# Designing a minibinder against endoribonuclease YbeY

The target is endoribonuclease YbeY from an unclassified Chloroflexota bacterium.

Target sequence: MIAIQLNKKFENNLSISLLEEITQKIFSYLDIEPQSDLSILIDTDAVLKKLNKQYREINQPTDVLSFESDEINPETGFSTLGDIAISYPTAQKQALEANHPVENEVILLLIHAILHLSGYDHSTKEEKEEMWSEQQAVLDHIGIKINRIAGDEEFHD

Starting binder sequence: QSIFSPRLAYRIMYLIQMFLGQYPEEIDEFTDDEFDEIQSRIFDLVIDILEEEAEEEEEEEAEAGISEARLEEVARRAVAEILAEVRAQ

Structure prediction before any mutation:
Amino acid sequence: MIAIQLNKKFENNLSISLLEEITQKIFSYLDIEPQSDLSILIDTDAVLKKLNKQYREINQPTDVLSFESDEINPETGFSTLGDIAISYPTAQKQALEANHPVENEVILLLIHAILHLSGYDHSTKEEKEEMWSEQQAVLDHIGIKINRIAGDEEFHD
Amino acid sequence: QSIFSPRLAYRIMYLIQMFLGQYPEEIDEFTDDEFDEIQSRIFDLVIDILEEEAEEEEEEEAEAGISEARLEEVARRAVAEILAEVRAQ
């Protein structure tokens, strides 16, 4: 089940129903079980900074954070993909710089995070190229044009 | 540093945002900086409550002993308490 929590201050700026629909399309393209649990929090820079600072074991980007899980939902028997946090203000800045709508930037960050939760890595040059290529394939599948590539932020394992 | 996992910290923030959404009139009156400070205060209060409870239970399973229902209750009450304090000022 896909659960999305959007900070009230941004409620008029993003369509939760669109993001749910797009996330299901991402699942379908990646052969992720459609009933897999995924939680998405879209919030402020301060929230992401606090989450990143509290549990900083690796350099994670401040625009998006992902939290892996290996749990199985005991009620449904479906796996939990994990949790995602996205900074709306940072996504808005990045969308402006890339000259596309903020919704497209949020979708790009979601694709990046879902790929990471699905076991893609970007520690090596080859891994970065594979992840970038899969991000483009997903974007092409859902019909979204993007002028930038998520995963160019500096972070290490 | 907290004794709780990154996923619990995420879950707390998720619930705080969910319950804050039930107070739209208060949220509309806050500046961005005030909102961020209030969220941080609520988060810290939830962590303090959970850590205090873990210490009292001689916990060997601190995070494993926190049910989703308990977490929701603590977050809901922390949101309401902090907003009431803000209103009283």
């Amino acid at each position: 089940m896909i659960a999305i929590q959007l900070n009230k201050k941004f409620e008029n700026n993003l369509s939760i129903s669109l993001l749910e629909e797009i996330t299901q399309k991402i699942f379908s393209y990646l052969d992720i079980e459609p009933q897999s649990d995924l939680s998405i929090l879209i919030d402020t820079d301060a929230v992401l900074k606090k989450l990143n600072k509290q549990y900083r074991e690796i350099n994670q980007p401040t625009d998006v954070l992902s939290f892996e899980s290996d749990e199985i939902n005991p009620e449904t028997g479906f796996s939990t993909l994990g949790d995602i946090a996205i900074s709306y203000p940072t996504a808005q800045k990045q969308a402006l710089e890339a000259n596309h709508p903020v919704e497209n930037e949020v979708i790009l960050l979601l694709i990046h995070a879902i790929l990471h939760l699905s076991g893609y890595d970007h520690s090596t040059k080859e891994e970065k190229e594979e992840m970038w290529s899969e991000q483009q394939a997903v974007l092409d599948h859902i019909g979204i044009k993007i002028n930038r590539i998520a995963g160019d932020e500096e972070f290490h394992d | 540093q907290s004794i709780f996992s990154p996923r619990l910290a995420y879950r707390i923030m998720y619930l705080i945002q969910m319950f804050l959404g039930q107070y739209p009139e208060e949220i509309d009156e806050f500046t961005d900086d005030e909102f961020d400070e209030i969220q941080s205060r609520i988060f810290d209060l939830v962590i303090d409550i959970l850590e205090e409870e873990a210490e009292e239970e001689e916990e060997e399973e601190a995070e494993a002993g926190i049910s989703e229902a308990r977490l929701e209750e603590v977050a809901r009450r922390a949101v309401a308490e902090i907003l009431a304090e803000v209103r009283a000022q």

Every structure described here, and every gain, loss or lack of change, is a computational estimate rather than a measurement.

## Ser2 to Leu, Pro24 to Asp

In the binder, loop residue Ser2 grazes the target's Gln54 and Tyr55, while Pro24 in helix 2 brushes target Lys8. The variant is a poorer predicted binder, so the starting sequence remains the working design. Leu2 finds no lasting partner, and Asp24 forms a salt bridge with Lys8. These contacts do not explain the decline.

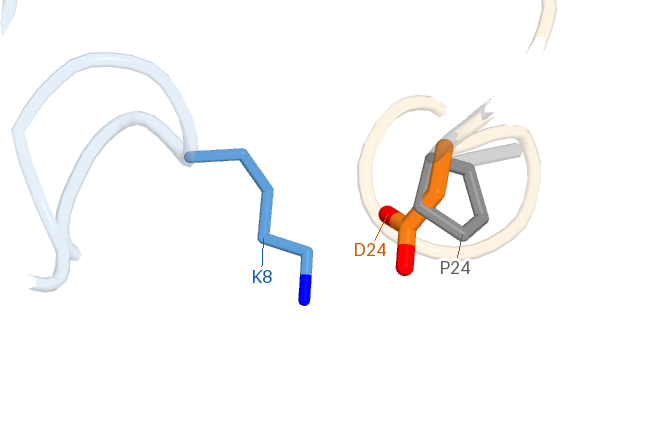
Pro24 to Asp beside target Lys8, with the old side chain gray, the new one orange and target residues blue. These views use one predicted model apiece and draw its polar contacts as dashes; the discussion ignores those that don't recur across predictions.

## Arg7 to Ser, Met18 to Lys, Gln39 to Arg

Arg7, in binder helix 1, hydrogen-bonds to target Ser69 and forms salt bridges with Glu71 and Asp83. Binder Met18 rests on target Gln5, and Gln39 in helix 3 lies loosely near target Asp43.

By the model, this variant is far less likely to bind. Ser7 and Lys18 make only glancing contacts, although Arg39 pairs with Asp43. Losing a long, positive side chain beside the acidic Glu71 and Asp83 is a plausible cause.

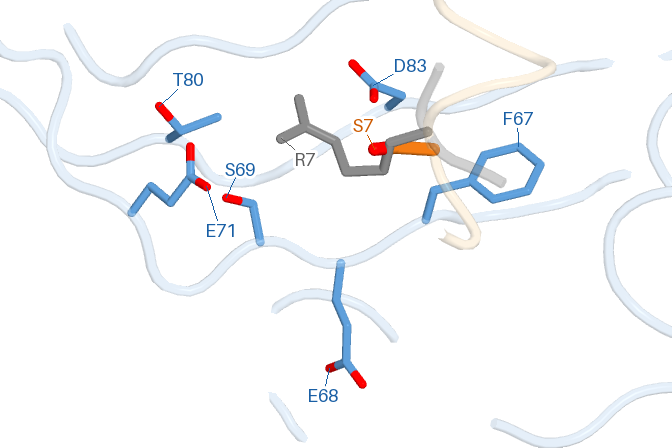
Arg7 to Ser, with target Ser69, Glu71 and Asp83.

## Tyr10 to Lys, Met18 to Thr

Binder Tyr10, in helix 1, lies against the target's Ser39, Leu41, Phe67, Asp83, Ile84 and Ala85, and hydrogen-bonds to Ser39 and nearby backbone. Met18 leans on target Gln5.

The replacements are computed to be strongly unfavorable, and the binder can no longer be placed reliably. Lysine probably suits this largely nonpolar pocket poorly, since it brings a charge and no ring.

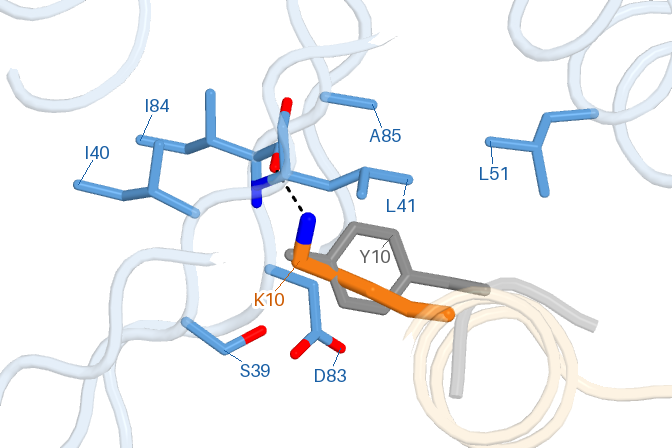
Tyr10 to Lys, with target Ser39, Leu41, Ile84 and Ala85.

## Arg7 to Tyr, Tyr10 to Lys

Binder Arg7 pairs with the target's Glu71 and Asp83, and Tyr10 fills the neighboring pocket. The result is a much poorer predicted binder, again with no trustworthy placement. Lys10 is common to this variant and the previous one, which adds to the suspicion against it, though Tyr7 also gives up the positive charge at its position.

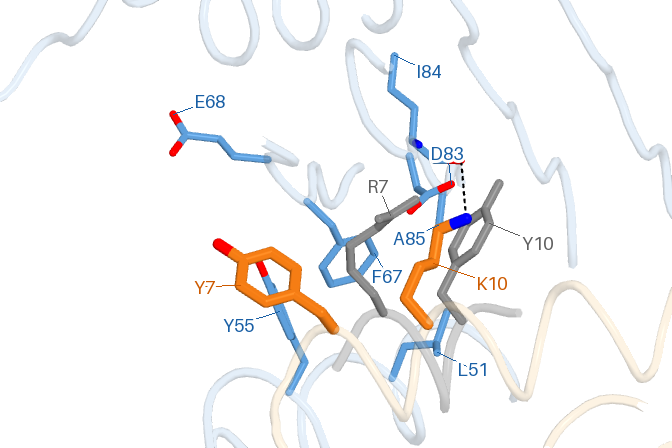
Tyr10 to Lys and Arg7 to Tyr, with target Tyr55, Phe67, Asp83 and Ile84.

## Tyr10 to Phe, Pro24 to Gly, Phe35 to Tyr

Binder Tyr10 occupies the pocket by target Leu41 and Phe67, Pro24 skims target Lys8, and Phe35 in helix 3 lies against target Asn7 and Lys9.

This variant is a better predicted binder and becomes the working design. Phe10 keeps the ring's packing without the hydrogen bonds. Gly24 has no stable contact, and Tyr35 adds a hydrogen bond to Asn7. Burying a hydroxyl costs its interactions with water, so the pocket may prefer a plain ring, but none of the replacements can be credited alone.

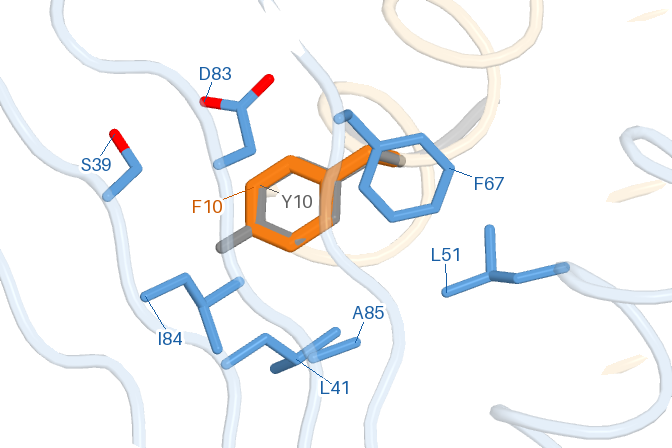
Tyr10 to Phe, with target Ser39, Leu41, Phe67 and Ile84.

## Phe10 to Tyr, Arg11 to His, Gln17 to Tyr

Along binder helix 1, Phe10 sits in the pocket and Arg11 just reaches target Ser39. Gln17 lies against the target's Leu6, Asn7 and Leu41 and hydrogen-bonds to Asp43.

The combination is computed to be very unfavorable, and the model finds no convincing arrangement of the complex. Since the starting design accommodates Tyr10, the other replacements are likelier causes. A bulky ring may not fit where Gln17 sits.

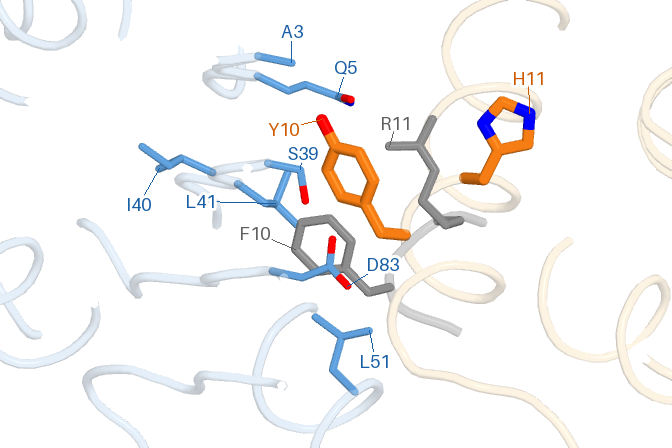
Phe10 to Tyr and Arg11 to His, with target Ser39, Ile40, Leu41 and Asp83.

## Ser2 to Leu, Tyr35 to Gln

Binder Ser2 brushes target Gln54, while Tyr35 rests on target Asn7 and Lys9 and hydrogen-bonds to the former. Predicted binding is essentially unchanged, and the working design stays. Leu2 has no regular partner, and Gln35 only grazes Lys9. The ring and hydrogen bond at position 35 therefore seem dispensable.

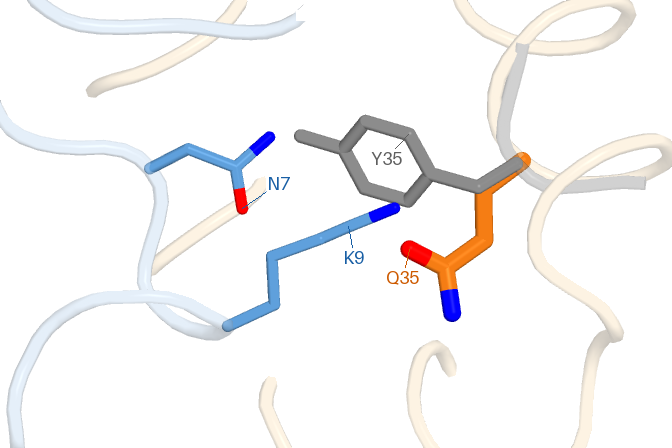
Tyr35 to Gln, with target Asn7 and Lys9.

## Phe10 to Ala, Arg11 to Lys

Binder Phe10 spans the target pocket from Ser39 to Phe67, and Arg11 lightly touches Ser39. The model rates this variant much less likely to bind. Ala10 reaches only Phe67, Lys11 skims target Asp83, and binder Arg7 loses its hydrogen bond to target Ser69. A methyl group presumably leaves most of the pocket empty.

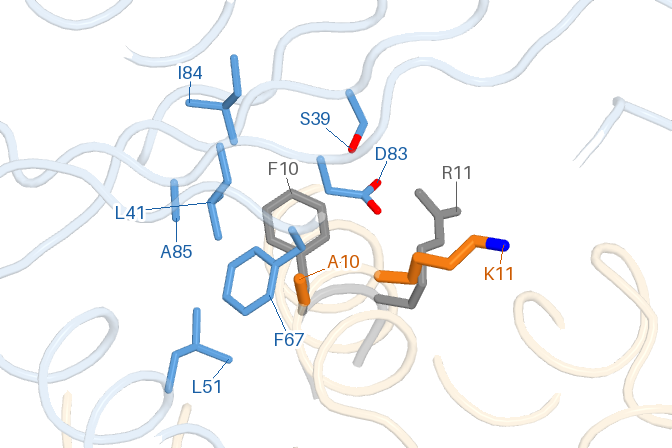
Phe10 to Ala and Arg11 to Lys, with target Ser39, Leu41, Phe67 and Asp83.

## Ser2 to Asn, Asp44 to Ile

Binder Ser2 is in slight contact with target Gln54, and Asp44 in helix 3 forms a salt bridge with target Lys50. These replacements are computed to be unfavorable. Asn2 behaves much as serine does, while Ile44 makes no persistent contact. The lost charge pair is the likelier explanation.

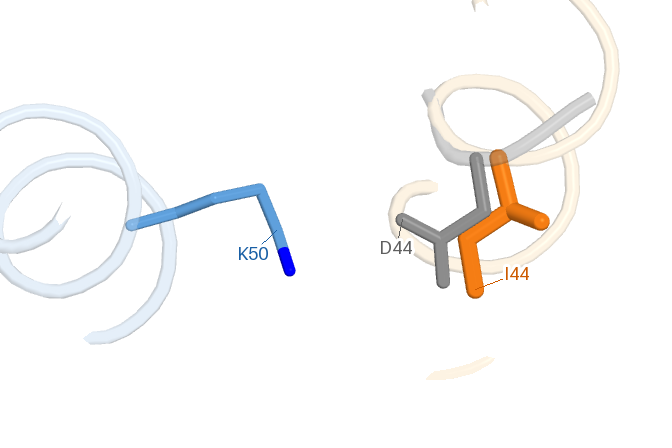
Asp44 to Ile, with target Lys50.

## Phe10 to Tyr, Phe43 to Ile

Binder Phe10 fills the pocket, and Phe43 in helix 3 lies against target Lys50. A poorer predicted binder results. Tyr10 recovers its hydrogen bonds to target Ser39 and the surrounding backbone, and Ile43 still touches Lys50. More hydrogen bonds thus need not improve a prediction. The cost could come from the buried hydroxyl, the smaller side chain at 43, or both.

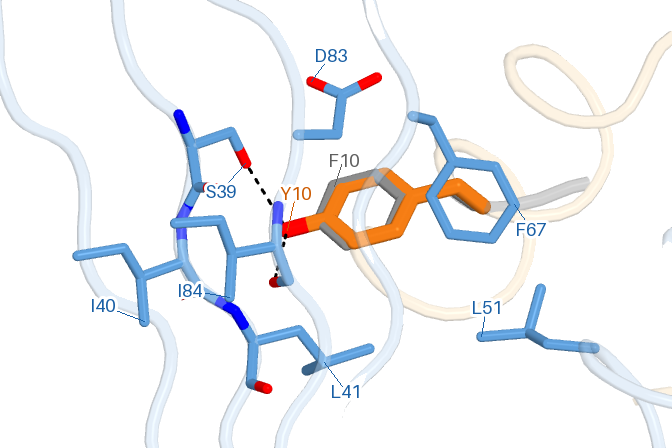
Phe10 to Tyr, with target Ser39, Ile40, Leu41 and Ile84.

## Phe10 to Leu, Tyr14 to Ser, Thr31 to Val

Beside the pocket residue Phe10, binder Tyr14 covers the target's strand residues Gln5, Ser39 and Ile40. Thr31, in a binder loop, has no consistent target contact.

The variant is less likely to bind, by the model. Leu10 touches target Leu41, Leu51 and Phe67 but misses Ile84 and Ala85. Ser14 keeps only Gln5, and Val31 remains uninvolved. Shrinking both aromatic side chains probably leaves the strands less well covered.

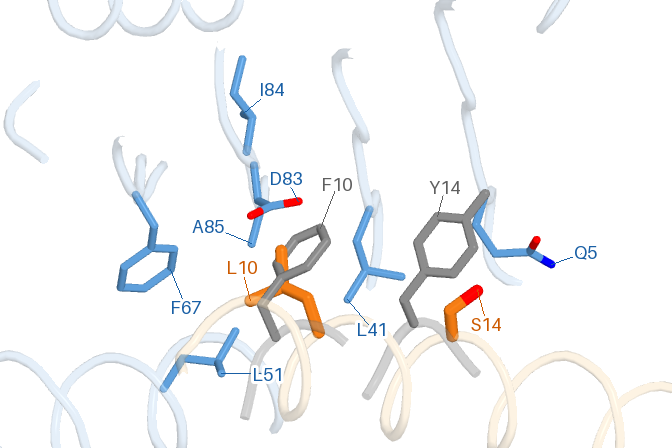
Phe10 to Leu and Tyr14 to Ser, with target Gln5, Leu41, Leu51 and Phe67.

## Ala9 to Leu, Ser40 to Leu

Ala9, in binder helix 1, touches target Gln54. Ser40, in helix 3, hydrogen-bonds to target Lys50.

This pair is computed to be favorable, and the variant becomes the working design. Leu9 rests on Gln54, Leu40 lies against Lys50, and binder Met13 shifts from target Leu51 to Leu41. Lysine and glutamine have nonpolar carbons below their polar tips, which leucine may cover better than a small residue can. Leucine also favors helices more than serine does. Either replacement could supply the gain.

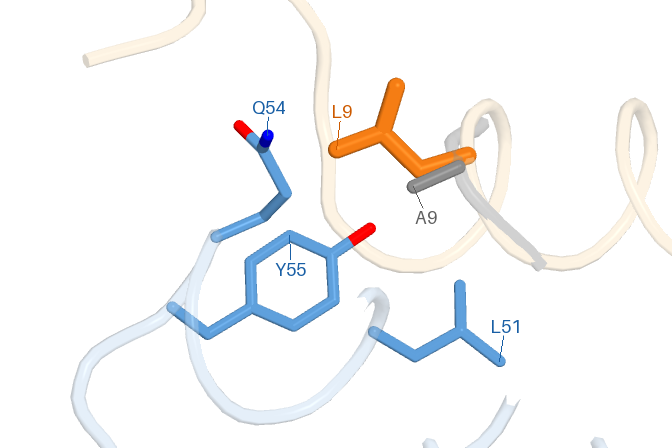
Ala9 to Leu, with target Leu51, Gln54 and Tyr55.

## Leu9 to Met, Asp28 to Leu, Phe43 to Leu

Binder Leu9 contacts target Gln54, Asp28 in helix 2 forms a salt bridge with target Lys8, and Phe43 rests on target Lys50.

The variant is a poorer predicted binder. Met9 and Leu43 keep the same partners, and Leu28 trades the salt bridge for packing against target Lys8 and Lys9. Binder Met13 and Leu40 both lose contact with Lys50. The missing charge pair or looser packing around Lys50 may be responsible.

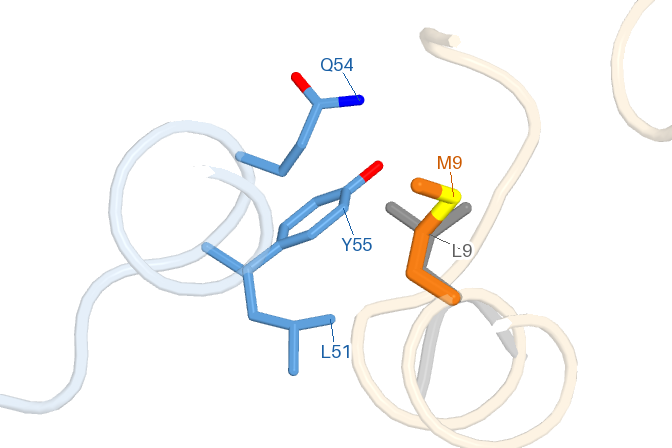
Leu9 to Met, with target Leu51, Gln54 and Tyr55.

## Ser5 to Pro, Phe10 to Leu, Tyr14 to Trp

Binder loop residue Ser5 has no lasting contact, Phe10 occupies the pocket, and Tyr14 lies on target Ile4 and Gln5.

By the model, binding becomes far less likely. Pro5 stays clear of the target, and Leu10 misses target Ser39 and Leu41. Trp14 spreads onto target Ala3 and Leu41 and hydrogen-bonds to the Ile40 backbone. These additions apparently cannot offset an underfilled pocket, though tryptophan or proline may carry its own cost.

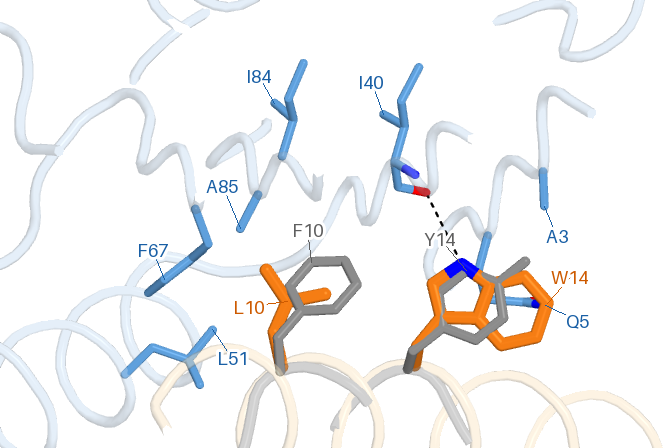
Phe10 to Leu and Tyr14 to Trp, with target Ala3, Gln5, Ile40 and Phe67.

## Tyr14 to Phe, Ile42 to Ala

Binder Tyr14 contacts target Ile4 and Gln5, while Ile42 in helix 3 has no regular target partner. The replacements are computed to be roughly neutral and are not kept. Phe14 extends to target Ala3, Ser39 and Ile40, Ala42 stays uninvolved, and binder Asp32 loses its salt bridge with target Lys9. The hydroxyl at position 14 appears unnecessary.

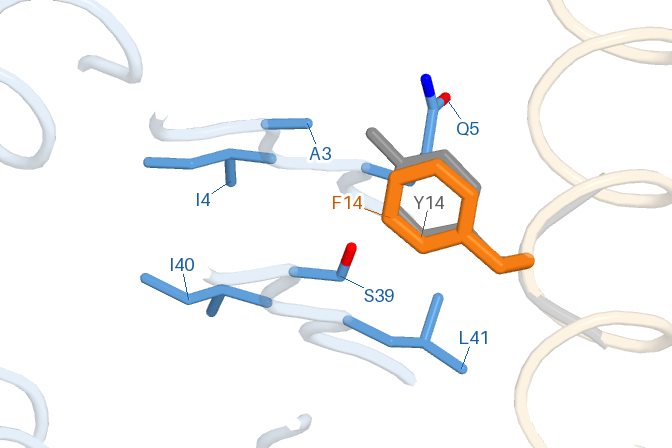
Tyr14 to Phe, with target Ala3, Ile4, Gln5, Ser39 and Ile40.

## Arg7 to Lys, Phe10 to Ser

Binder Arg7 engages the target's Ser69, Glu71 and Asp83, next to Phe10 in the pocket. This variant is a far poorer predicted binder. Lys7 and Ser10 each touch only target Phe67. Serine is probably too small and polar for the pocket, and lysine, despite its charge, does not reproduce arginine's salt bridges here.

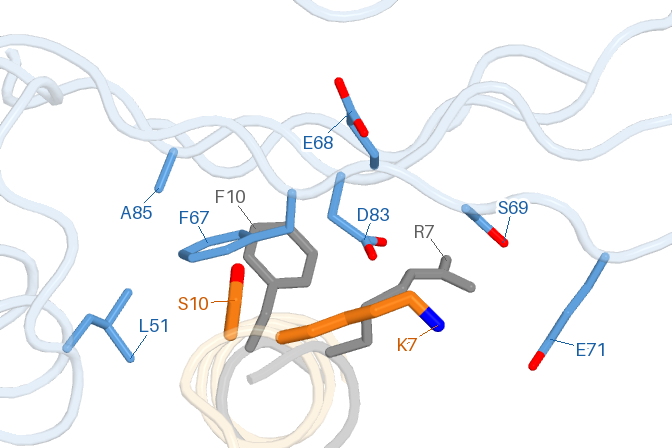
Phe10 to Ser and Arg7 to Lys, with target Phe67, Ser69, Glu71 and Asp83.

## Ser5 to Ala, Phe10 to Leu, Gln39 to Arg

Binder Ser5 lacks a stable partner, Phe10 fills the pocket, and Gln39 hydrogen-bonds to target Asp43.

Together the replacements are computed to be strongly unfavorable. Ala5 adds no contact, and Arg39 forms a salt bridge with Asp43. Leu10 loses target Phe67, Ile84 and Ala85, while binder Arg7 lets go of target Ser69. Leucine again covers only part of the pocket, suggesting that hydrophobicity without the ring's size and shape is insufficient.

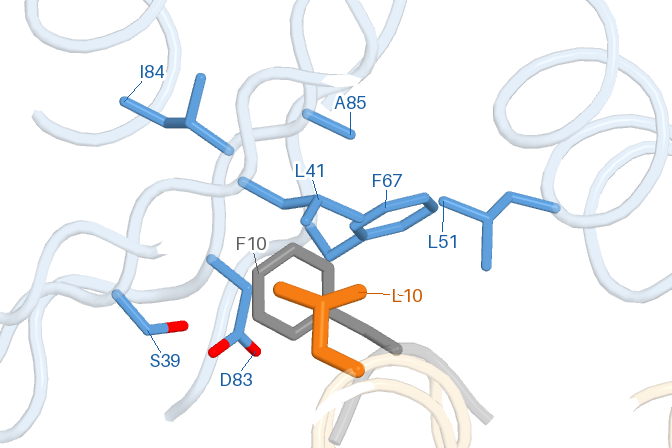
Phe10 to Leu, with target Leu41, Leu51, Phe67 and Asp83.

## Met18 to Phe, Ile27 to Val

Binder Met18 lies on target Gln5, and Ile27 in helix 2 has no persistent contact. The variant is about as likely to bind as the working design, by the model, and is not kept. Phe18 stays on Gln5, and Val27 touches target Lys8. Both positions seem to tolerate these nonpolar swaps.

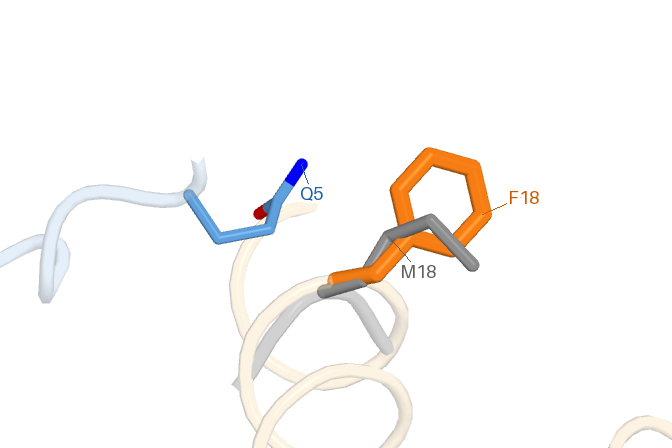
Met18 to Phe, with target Gln5.

## The final design

The best design overall is the variant that introduced Leu9 and Leu40, which also carries Phe10, Gly24 and Tyr35. It is a better predicted binder than the starting design, and its interface is modelled with confidence.

Final sequence: QSIFSPRLLFRIMYLIQMFLGQYGEEIDEFTDDEYDEIQLRIFDLVIDILEEEAEEEEEEEAEAGISEARLEEVARRAVAEILAEVRAQ

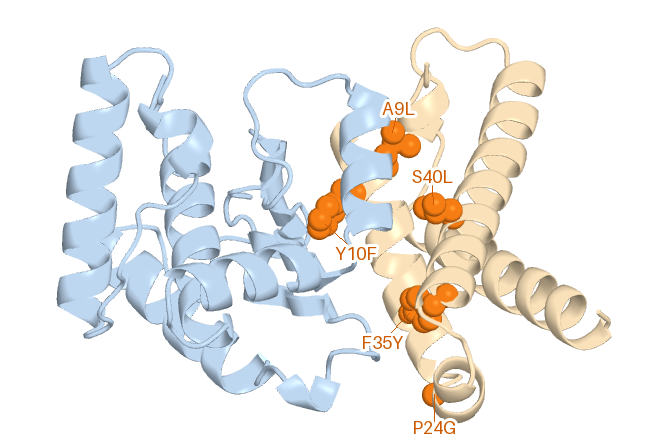
The final complex, with the target pale blue, the binder pale orange and side chains that differ from the start as orange spheres.

## What the target wants from a binder

The predictions favor an aromatic ring at binder position 10, in the pocket formed by the target's Ser39, Leu41, Phe67, Asp83, Ile84 and Ala85. Phenylalanine is the best-supported choice, and tyrosine also fits. Every variant with Lys, Ala, Ser or Leu there is a poorer predicted binder, though each carries other replacements too. Next door, the predictions favor keeping Arg7 to meet target Ser69, Glu71 and Asp83.

Along the target's helix, the favored combination is Leu9 against Gln54, with Leu40, Phe43 and the acidic Asp44 around Lys50. Elsewhere, the best design retains Gln17 near target Asp43, an aromatic residue at 14 over target Gln5, and Asp28 paired with target Lys8. Positions 2, 18, 27, 35 and 42 appear more tolerant.

The changes to avoid, by the model, are shrinking or charging the pocket residue and giving up Arg7 or the salt bridges from Asp28 and Asp44. New salt bridges or hydrogen bonds elsewhere do not rescue the variants that underfill the pocket or lose Arg7.